The target is a LysR family transcriptional regulator from Gammaproteobacteria; the stretch used here may be one domain of it.

Target sequence: MRGLDYRWIEALDSVVSKGSFERAAEQLFISQSAVSQRIKQLEKYLAQPVLIREQPPRPTLVGKKLLGLYRRVCVI

Starting nanobody, numbered sequentially along its chain: QVQLVESGGGLVQPGGSLRLSCAASGIDISNAAMGWYRQAPGKQRELVARSIEDVLEIYADSVKGRFTISRDNDKSTVYLQMNSLKPEDTAVYYCNIVRRPYPDAPLEESWGQGTQVTVSS

The predicted pose of the binder on its target:
């Protein structure tokens, strides 16, 4: 039973990969507000921002570390 | 009712070391994020170090290379080893836990009462 929810990291990955919250929401079949909430929960757990909100959104250093771990698991 | 008990604070000379402990007795910390924050007089509370389960550790830039967070999950205890202490490290240090009390629960955050660290020049 892990406290870190991979759905939060999945939301971060989708926002970074698709370049917007709207396209991430489409990819994940959830609302934009749900994408934002998943990212907020991740940041609460880490006590660190994971996303720099610019156009396009970019990950922080901590965000990049998490994405690197997540993508290794999910490449298959 | 999460109880966090900090210990190990005190008065130390510059260049000295202290080891802080935070016991979360009766709580499984293996699936939690645990951290140390500090607050100096007149300043906002800031993150010092955080241990995210077995996934990663995060440090403030001002303490990197000097402070090490660690945990003993069997004892439900997190530690902060503080080396090469400087007067600017003087603060009250707070232990923090963020966890789910049960599967799919909202995250809950709890704080200790704090322990004073004073580094005299």
């Amino acid at each position: 039973m892990r406290g870190l929810d991979y759905r939060w990291i999945e939301a971060l990955d989708s926002v970074v990969s698709k370049g917007s919250f709207e396209r991430a929401a489409e990819q994940l079949f959830i609302s934009q507000s749900a994408v934002s909430q998943r990212i907020k929960q991740l940041e609460k757990y880490l006590a660190q921002p994971v996303l720099i909100r610019e156009q396009p959104p970019r990950p922080t250093l901590v965000g990049k570390k998490l994405l690197g771990l997540y993508r290794r698991v999910c490449v298959i | 009712q999460v109880q966090l008990v900090e210990s190990g604070g005190g008065l130390v000379q510059p260049g000295g070391s202290l080891r802080l402990s935070c016991a979360a007795s009766g709580i499984d910390i293996s699936n939690a994020a645990m951290g140390w924050y500090r607050q100096a007089p007149g300043k906002q509370r800031e993150l010092v170090a955080r241990s995210i389960e077995d996934v990663l550790e995060i440090y403030a830039d001002s303490v990197k290379g000097r402070f090490t967070i660690s945990r003993d999950n069997d004892k439900s205890t997190v530690y902060l080893q503080m080396n090469s202490l400087k007067p600017e490290d003087t603060a009250v240090y707070y232990c923090n836990i963020v966890r789910r009390p049960y599967p799919d629960a909202p995250l809950e955050e709890s704080w200790g009462q704090g322990t004073q660290v004073t580094v005299s020049s």

The structures and the binding outcomes described here were all computed by models; none of them was measured in an experiment.

Against the target, Glu53→Asp made for a much worse binder, by prediction. Residue 53 sat in CDR2, the second of the nanobody's three binding loops. In the starting design, the Glu53 side chain formed a salt bridge with the target's Arg2, hydrogen-bonded to the backbone of the target's Gly3 and Leu4, and both packed against and hydrogen-bonded to the target's Tyr45. With Asp53 the model could no longer place the nanobody reliably, so no new contacts could be read. Aspartate kept the negative charge but was one carbon shorter, and the likely reason for the loss is that it could not reach all of those partners at once. The starting design remained the best design so far.

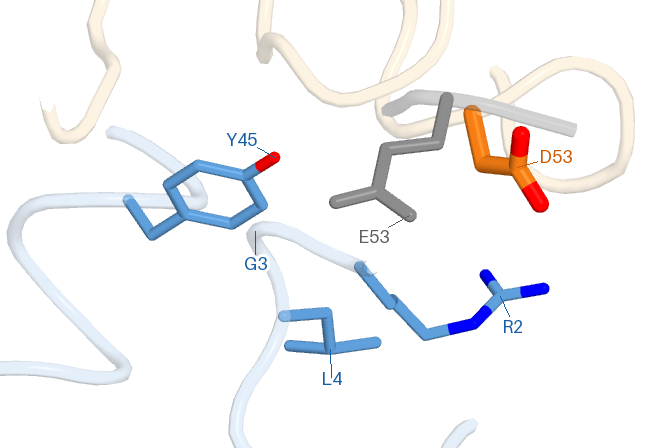
Close-up of Glu53→Asp laid onto the earlier design's pose, with the old side chain in gray, the new one in orange and the target's Arg2, Gly3, Leu4 and Tyr45 in blue. Here and below, any dashes link polar atoms that lie close in one sampled model; some don't hold up in repeat predictions, and the text doesn't count them.

When Asn31→Gln was tested, it was predicted to come out far behind the best design so far. Asn31 belonged to CDR1, the first binding loop. Its side chain hydrogen-bonded to the backbone of the target's Met1 and lay against Met1 and Arg2, while its own backbone hydrogen-bonded to the target's Tyr45. Glutamine carried the same amide group on a longer, more flexible side chain, yet the predicted complex lost its definition. The extra length probably suited this close contact poorly. Asn31 was kept.

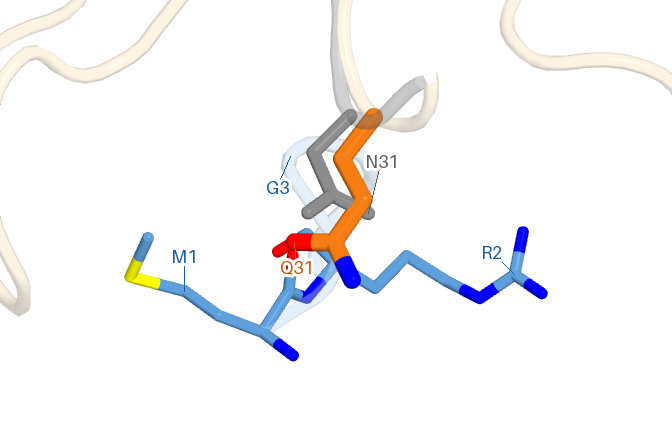
Close-up of Asn31→Gln laid onto the earlier design's pose, with the target's Met1, Arg2 and Gly3.

Leu107→Arg was tried next, and binding to the target dropped sharply, per the model. Leu107, in the third binding loop, CDR3, packed against the target's Trp8, Lys44 and Tyr45, and its backbone hydrogen-bonded to Lys44. This was a largely greasy contact with a positive charge at its edge. Arginine brought a long, positively charged side chain to the same place, and no dependable binding pose came back. A plausible reason is that the new charge was unwelcome beside the target's Lys44, which is also positive. Leucine stayed at position 107.

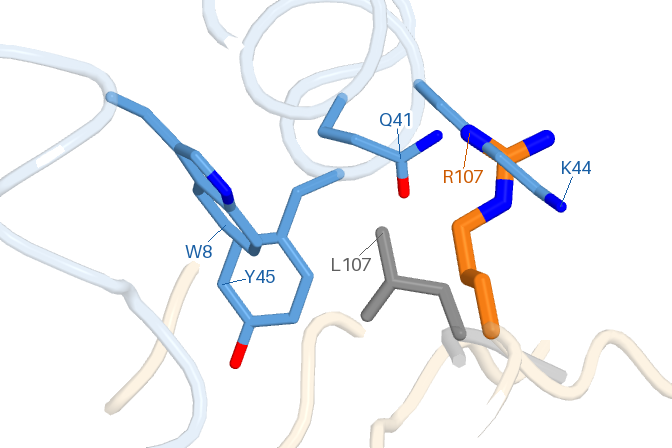
Close-up of Leu107→Arg laid onto the earlier design's pose, with the target's Trp8, Gln41, Lys44 and Tyr45.

What happened to predicted binding with Asp54→Asn was that it went down, and by a wide margin. Asp54 was the neighbor of Glu53 in CDR2, and its recorded role was a single one: a salt bridge with the target's Arg2. Asparagine is almost the same size as aspartate but has no charge, which makes this a clean test of the charge itself. The variant gave no trustworthy pose. The loss of attraction to the target's positively charged Arg2 is the likeliest explanation, and Asp54 was retained.

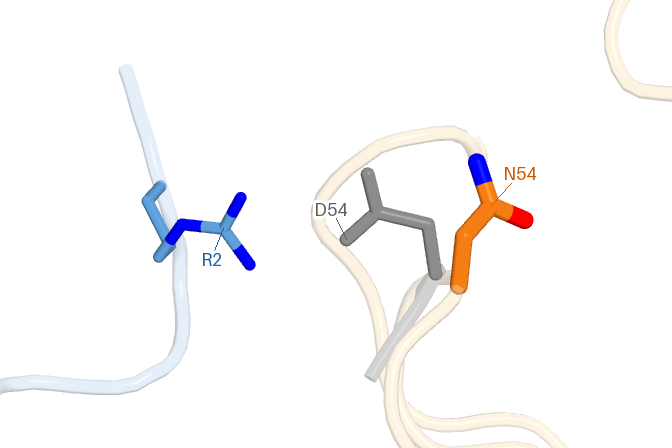
Close-up of Asp54→Asn laid onto the earlier design's pose, with the target's Arg2.

With Glu53→Gln adopted, the target was expected to be held much more weakly. This variant returned to the CDR2 residue that bridged to the target's Arg2 and hydrogen-bonded around Gly3, Leu4 and Tyr45. Glutamine matched glutamate closely in length and could still hydrogen-bond, but it was neutral. The model again failed to settle on a convincing complex. Set beside the aspartate variant, which kept the charge and lost the length, this result suggests that position 53 needed both together. The edit was not carried forward.

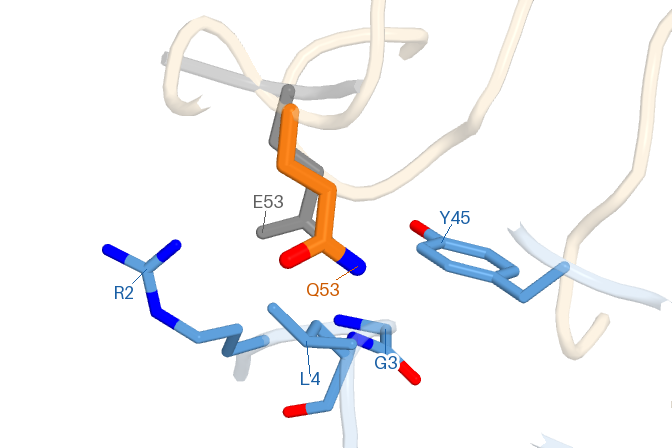
Close-up of Glu53→Gln laid onto the earlier design's pose, with the target's Arg2, Gly3, Leu4 and Tyr45.

The short version for Asn31→Trp: likely much worse binding, as modelled. Here the small polar CDR1 side chain that touched the target's Met1 and Arg2 gave way to a large aromatic one. Tryptophan offered far more surface for packing, but it had no amide to replace the one that hydrogen-bonded to the Met1 backbone. The resulting pose was too uncertain to interpret. Tryptophan's bulk probably did not fit where asparagine had sat, which agrees with the failure of the more modestly enlarged glutamine. Asn31 stayed in place.

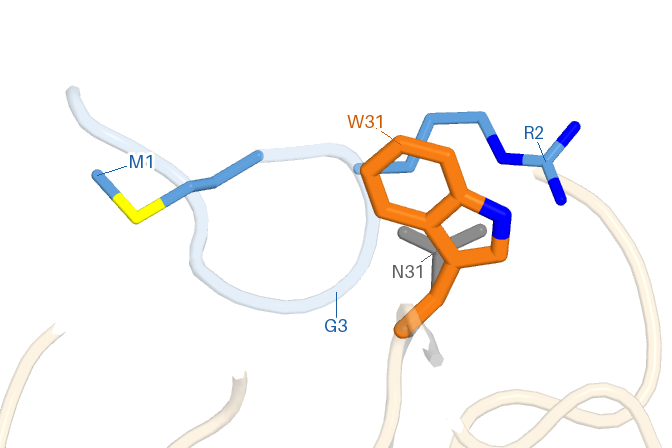
Close-up of Asn31→Trp, with the target's Met1, Arg2 and Gly3.

Against the target, Leu56→Ile made for a binder predicted to be much worse. Leu56 lay in CDR2 and had no lasting contact with the target in the best design so far. Isoleucine has the same atoms in a different arrangement, with its branch closer to the backbone, so greasiness and size were essentially unchanged. Even so, the predicted complex fell apart as a readable structure. The contacts do not explain this result, and the variant is best taken as a warning that a residue can matter without visibly touching its target. Leu56 was kept.

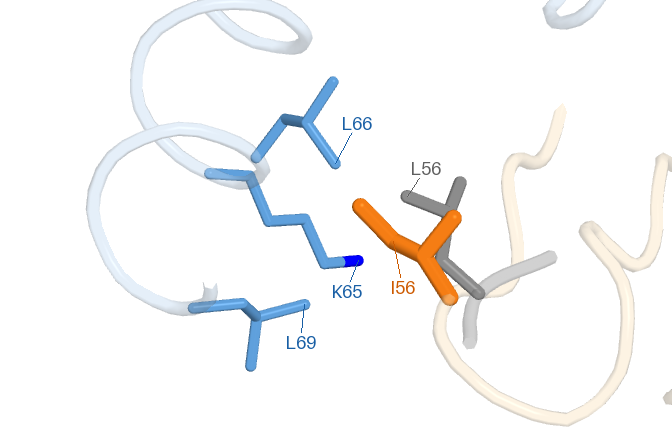
Close-up of Leu56→Ile, with the target's Lys65, Leu66 and Leu69.

When Ala33→Leu was tested, the prediction put it far behind the best design so far. Ala33, in CDR1, packed its small side chain against the target's Tyr45 and hydrogen-bonded to that same residue through its backbone. Leucine was also nonpolar, so the main change was size. In principle a larger greasy side chain can add packing, but only where there is space for it. No reliable pose emerged, and the inference is that leucine crowded a tight contact with Tyr45. Alanine was retained.

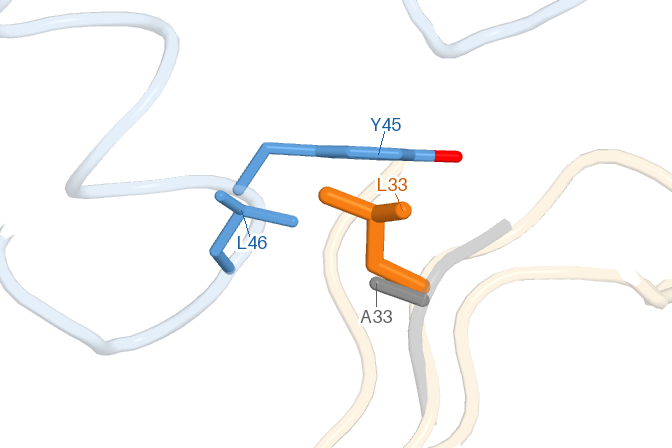
Close-up of Ala33→Leu laid onto the earlier design's pose, with the target's Tyr45 and Leu46.

Arg50→Met was tried, and predicted binding to the target fell steeply. Arg50 was a CDR2 residue whose side chain did two jobs: it hydrogen-bonded to the backbone of the target's Tyr45 and Leu46, and it packed on Leu46 and Ala47. Methionine was long, flexible and greasy, so it could have preserved some of the packing, but it could not supply the hydrogen bonds. The model gave no firm placement for this variant. Losing those polar contacts is the probable cause, and Arg50 remained.

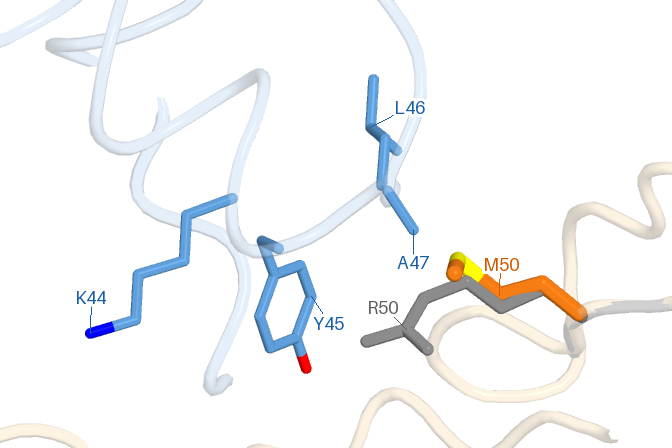
Close-up of Arg50→Met laid onto the earlier design's pose, with the target's Lys44, Tyr45, Leu46 and Ala47.

What happened with Ile52→Tyr was that predicted binding went down by a large amount. Ile52, also in CDR2, packed on the target's Tyr45 and Leu46, a purely nonpolar contact for the binder's side chain. Tyrosine was bulkier, flat and aromatic, with a polar hydroxyl at its tip. Tyrosine often serves well in antibody loops, but here the modelled complex lost its certainty. The larger ring probably could not take the place of the compact isoleucine. The best design so far kept Ile52.

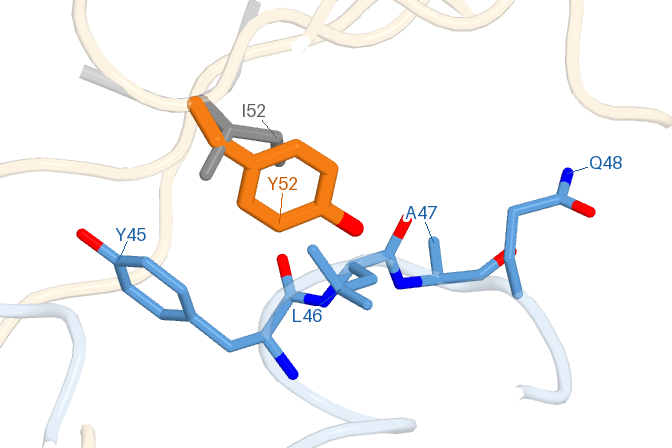
Close-up of Ile52→Tyr laid onto the earlier design's pose, with the target's Tyr45, Leu46, Ala47 and Gln48.

With Leu107→Tyr adopted, the target was expected to be held far more weakly. The CDR3 leucine had nestled against the target's Trp8, Lys44 and Tyr45. Since two of those neighbors were aromatic, another ring might have seemed a natural partner. Tyrosine carried no charge, unlike the arginine tried earlier, yet it too left the model without a clear binding pose. The shape of the side chain may therefore have mattered as well as its charge, with a broad ring replacing a compact branched group. Leu107 was left as it was.

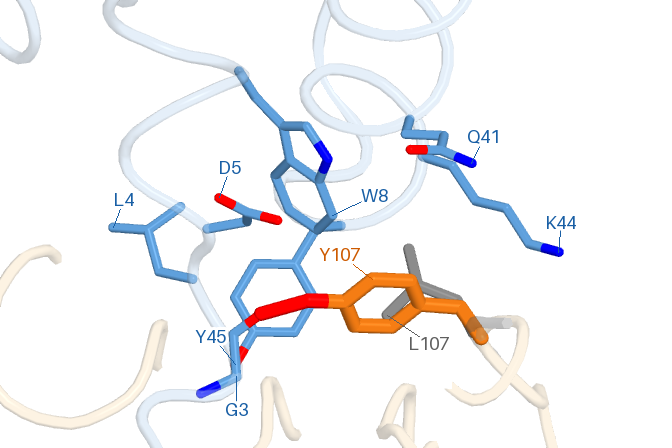
Close-up of Leu107→Tyr, with the target's Gly3, Leu4, Asp5, Trp8, Gln41, Lys44 and Tyr45.

The short version for Glu53→Trp: likely much worse binding, according to the prediction. Tryptophan replaced an acidic side chain with a large, neutral aromatic one at the CDR2 position facing the target's Arg2, Gly3, Leu4 and Tyr45. It might have stacked on Tyr45, but it had no negative charge with which to pair with Arg2. The predicted arrangement was not dependable enough to show what took the place of the old contacts. The missing charge is the simplest explanation, and it fits the glutamine result. Glu53 was kept.

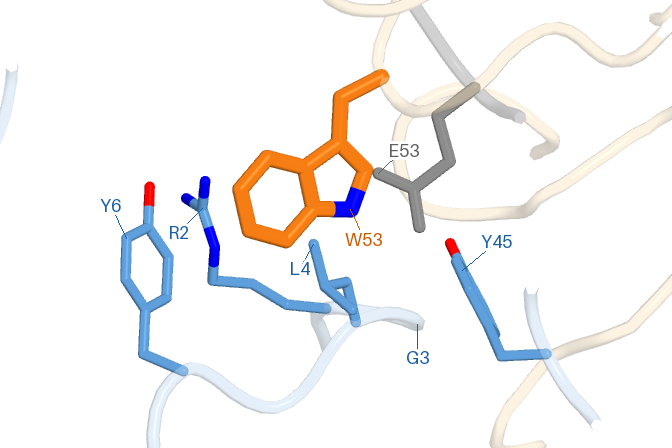
Close-up of Glu53→Trp, with the target's Arg2, Gly3, Leu4, Tyr6 and Tyr45.

Against the target, Arg50→Glu made for a much worse binder in the model's estimate. This edit reversed the charge at the CDR2 position that had hydrogen-bonded to the backbone of the target's Tyr45 and Leu46 and packed on Leu46 and Ala47. Glutamate was polar, unlike methionine, but it was shorter than arginine and negative. No well-defined complex was predicted. It appears that a polar group alone was not enough, and that arginine's reach, positive charge or both were needed. Arg50 stayed.

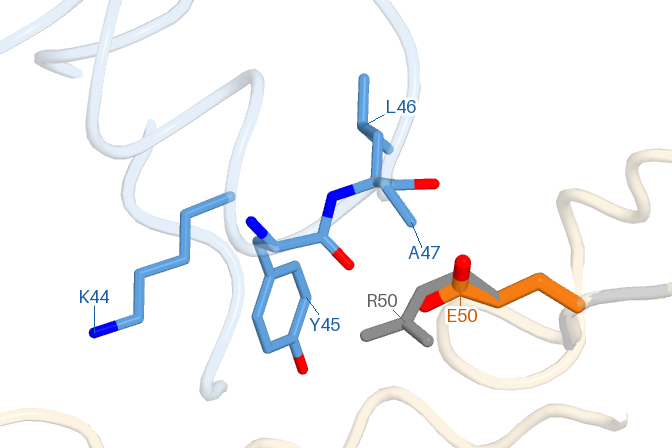
Close-up of Arg50→Glu laid onto the earlier design's pose, with the target's Lys44, Tyr45, Leu46 and Ala47.

When Glu53→Leu was tested, it was predicted to land far behind the best design so far. Leucine could offer the target's Tyr45 and Leu4 a greasy surface, but neither a salt bridge to Arg2 nor side-chain hydrogen bonds to Gly3, Leu4 and Tyr45. The model could not assign the variant a credible pose. The likely reason is that a nonpolar side chain could not stand in for glutamate's charged, hydrogen-bonding role. The best design so far was still the starting one.

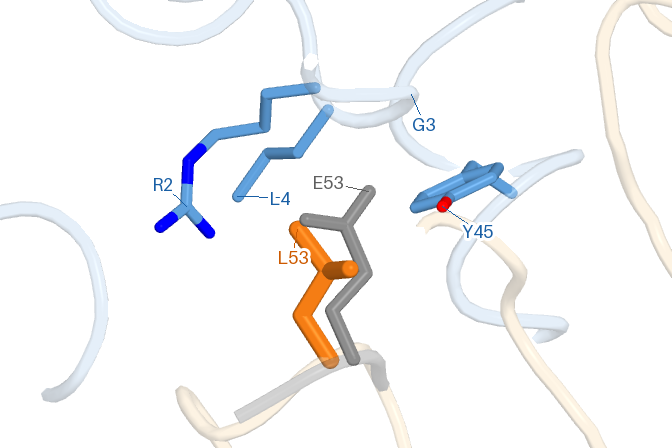
Close-up of Glu53→Leu laid onto the earlier design's pose, with the target's Arg2, Gly3, Leu4 and Tyr45.

Ala32→Asp was tried, and binding to the target rose, per the model. Residue 32 was in CDR1, between Asn31 and Ala33, and alanine there made only marginal contact with the target's Tyr45. Aspartate, larger and negatively charged, made the same slight contact. Elsewhere, Glu53 no longer packed on the target's Gly3, which if anything was a small loss. The listed contacts therefore do not account for the improvement, and its cause remains open. Asp32 was carried forward, and the design containing it became the best design so far.

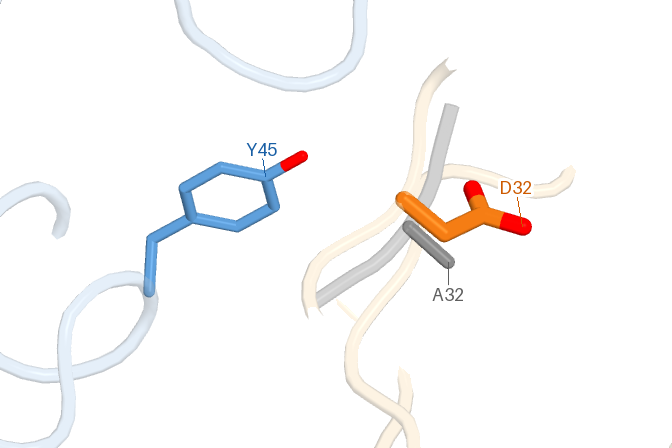
Close-up of Ala32→Asp, with the target's Tyr45.

What happened to predicted binding with Leu107→Phe, made on the design carrying Asp32, was that it went down sharply. In that design Leu107 packed on the target's Trp8, Gln41, Lys44 and Tyr45, and its backbone hydrogen-bonded to Lys44. This time a pose could be read: Phe107 still packed on Trp8, Lys44 and Tyr45, but the contact with Gln41 and the backbone hydrogen bond were gone. The binder's Arg100 also lost its salt bridge with the target's Asp5, though it no longer sat near the like-charged Arg7. The bulkier ring probably disturbed the fit of CDR3. Leu107 was kept.

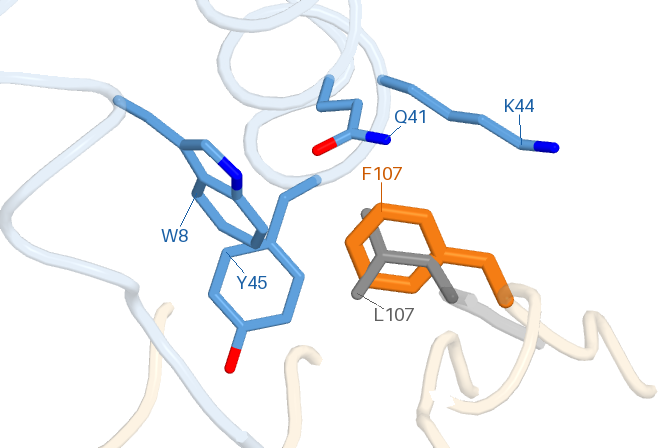
Close-up of Leu107→Phe, with the target's Trp8, Gln41, Lys44 and Tyr45.

With Arg50→Tyr adopted, the target was expected to be held much more weakly. In the best design so far, the Arg50 side chain hydrogen-bonded to the backbone of the target's Tyr45 and packed on Leu46 and Ala47. Tyrosine could in principle both pack and hydrogen-bond, but it did so with a rigid ring and no positive charge. The prediction offered no secure pose. Alongside the methionine and glutamate variants, this suggests that arginine's particular combination of length, flexibility and charge was hard to replace. The edit was set aside.

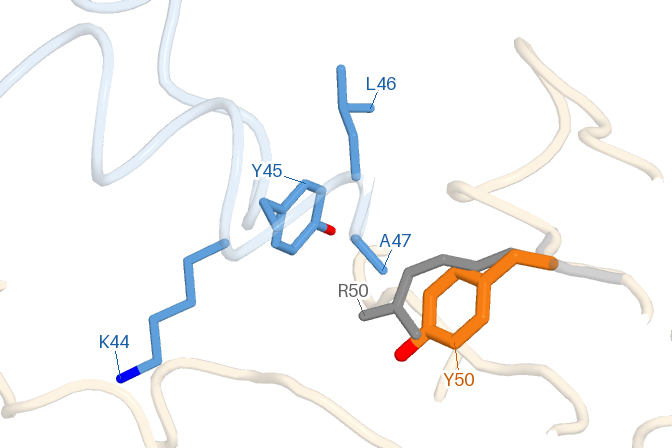
Close-up of Arg50→Tyr laid onto the earlier design's pose, with the target's Lys44, Tyr45, Leu46 and Ala47.

The short version for Arg100→Asn: likely better binding, as modelled. Arg100, in CDR3, had formed a salt bridge with the target's Asp5 but also lay close to Arg7, a residue of the same charge. Asn100 gave up the salt bridge and removed that repulsion. Its side chain hydrogen-bonded to the backbone of the target's Gly3 and packed on Gly3 and Trp8. Glu53 packed on Gly3 once more, and Leu56 now touched the target's Leu66, while Leu107 lost its backbone hydrogen bond to Lys44. On balance, relief from the like charge and the new contacts probably outweighed what was lost. Asn100 joined Asp32 in the best design so far.

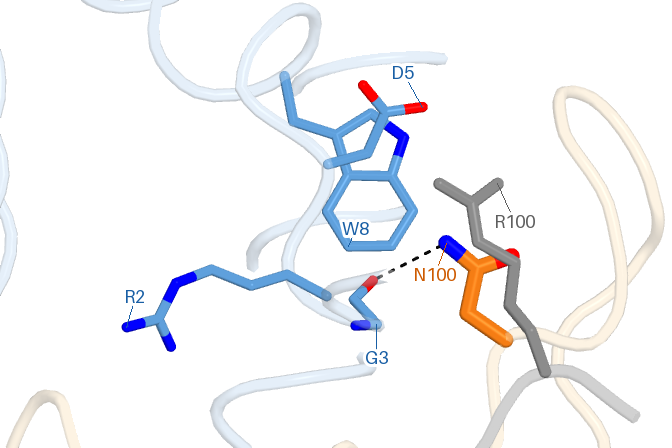
Close-up of Arg100→Asn, with the target's Arg2, Gly3, Asp5 and Trp8.

The best design overall was therefore the starting nanobody with Ala32→Asp/Arg100→Asn. It was predicted to bind far better than the start, although the model was only moderately confident in its interface.

Final nanobody sequence: QVQLVESGGGLVQPGGSLRLSCAASGIDISNDAMGWYRQAPGKQRELVARSIEDVLEIYADSVKGRFTISRDNDKSTVYLQMNSLKPEDTAVYYCNIVRNPYPDAPLEESWGQGTQVTVSS

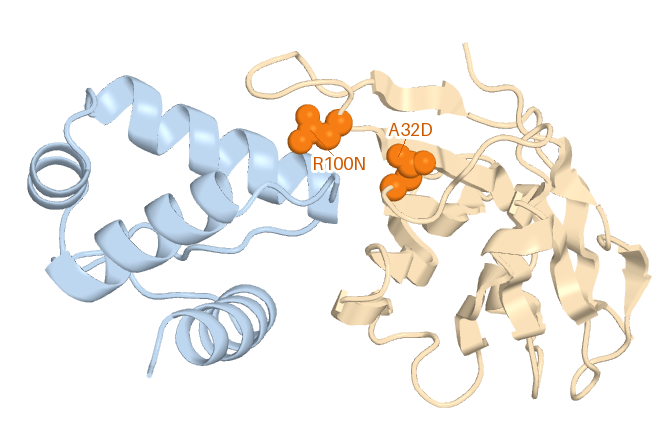
The whole final complex, with the target in pale blue, the binder in pale orange and the side chains that differ from the start shown as orange spheres.

Taken together, the predictions favor a binder that meets the target's positive Arg2 with two acidic side chains in CDR2. Glutamate at position 53 looked hard to replace: a shorter acid, a neutral look-alike, a large aromatic and a greasy side chain all fared far worse. At position 54, the one substitution tried suggested that the negative charge itself matters.

Around the target's Tyr45 and Leu46, the predictions favor a close fit over added bulk. That meant a small alanine at position 33, a compact isoleucine at 52, and at 50 an arginine that can both pack and hydrogen-bond to the target's backbone. Asparagine at 31 suited the neighboring site by the target's Met1 and Arg2, where a longer amide and a large aromatic both failed. At 107, leucine served the patch formed by the target's Trp8, Gln41, Lys44 and Tyr45; a positive charge and two aromatic rings were all predicted to be much worse there.

Position 100 favored a neutral, polar asparagine that could reach the target's Gly3 and Trp8 without setting a positive charge near Arg7. Aspartate at 32 was also favored, for reasons the contacts do not reveal, and leucine at 56 is best left alone on similarly uncertain grounds. Most of the failed variants gave no readable pose, so their rankings are firmer guides than the explanations offered for them. What to avoid is clearer: losing the acids that face Arg2, forcing bulk into the tight contacts around Tyr45, and placing positive charge beside the target's own.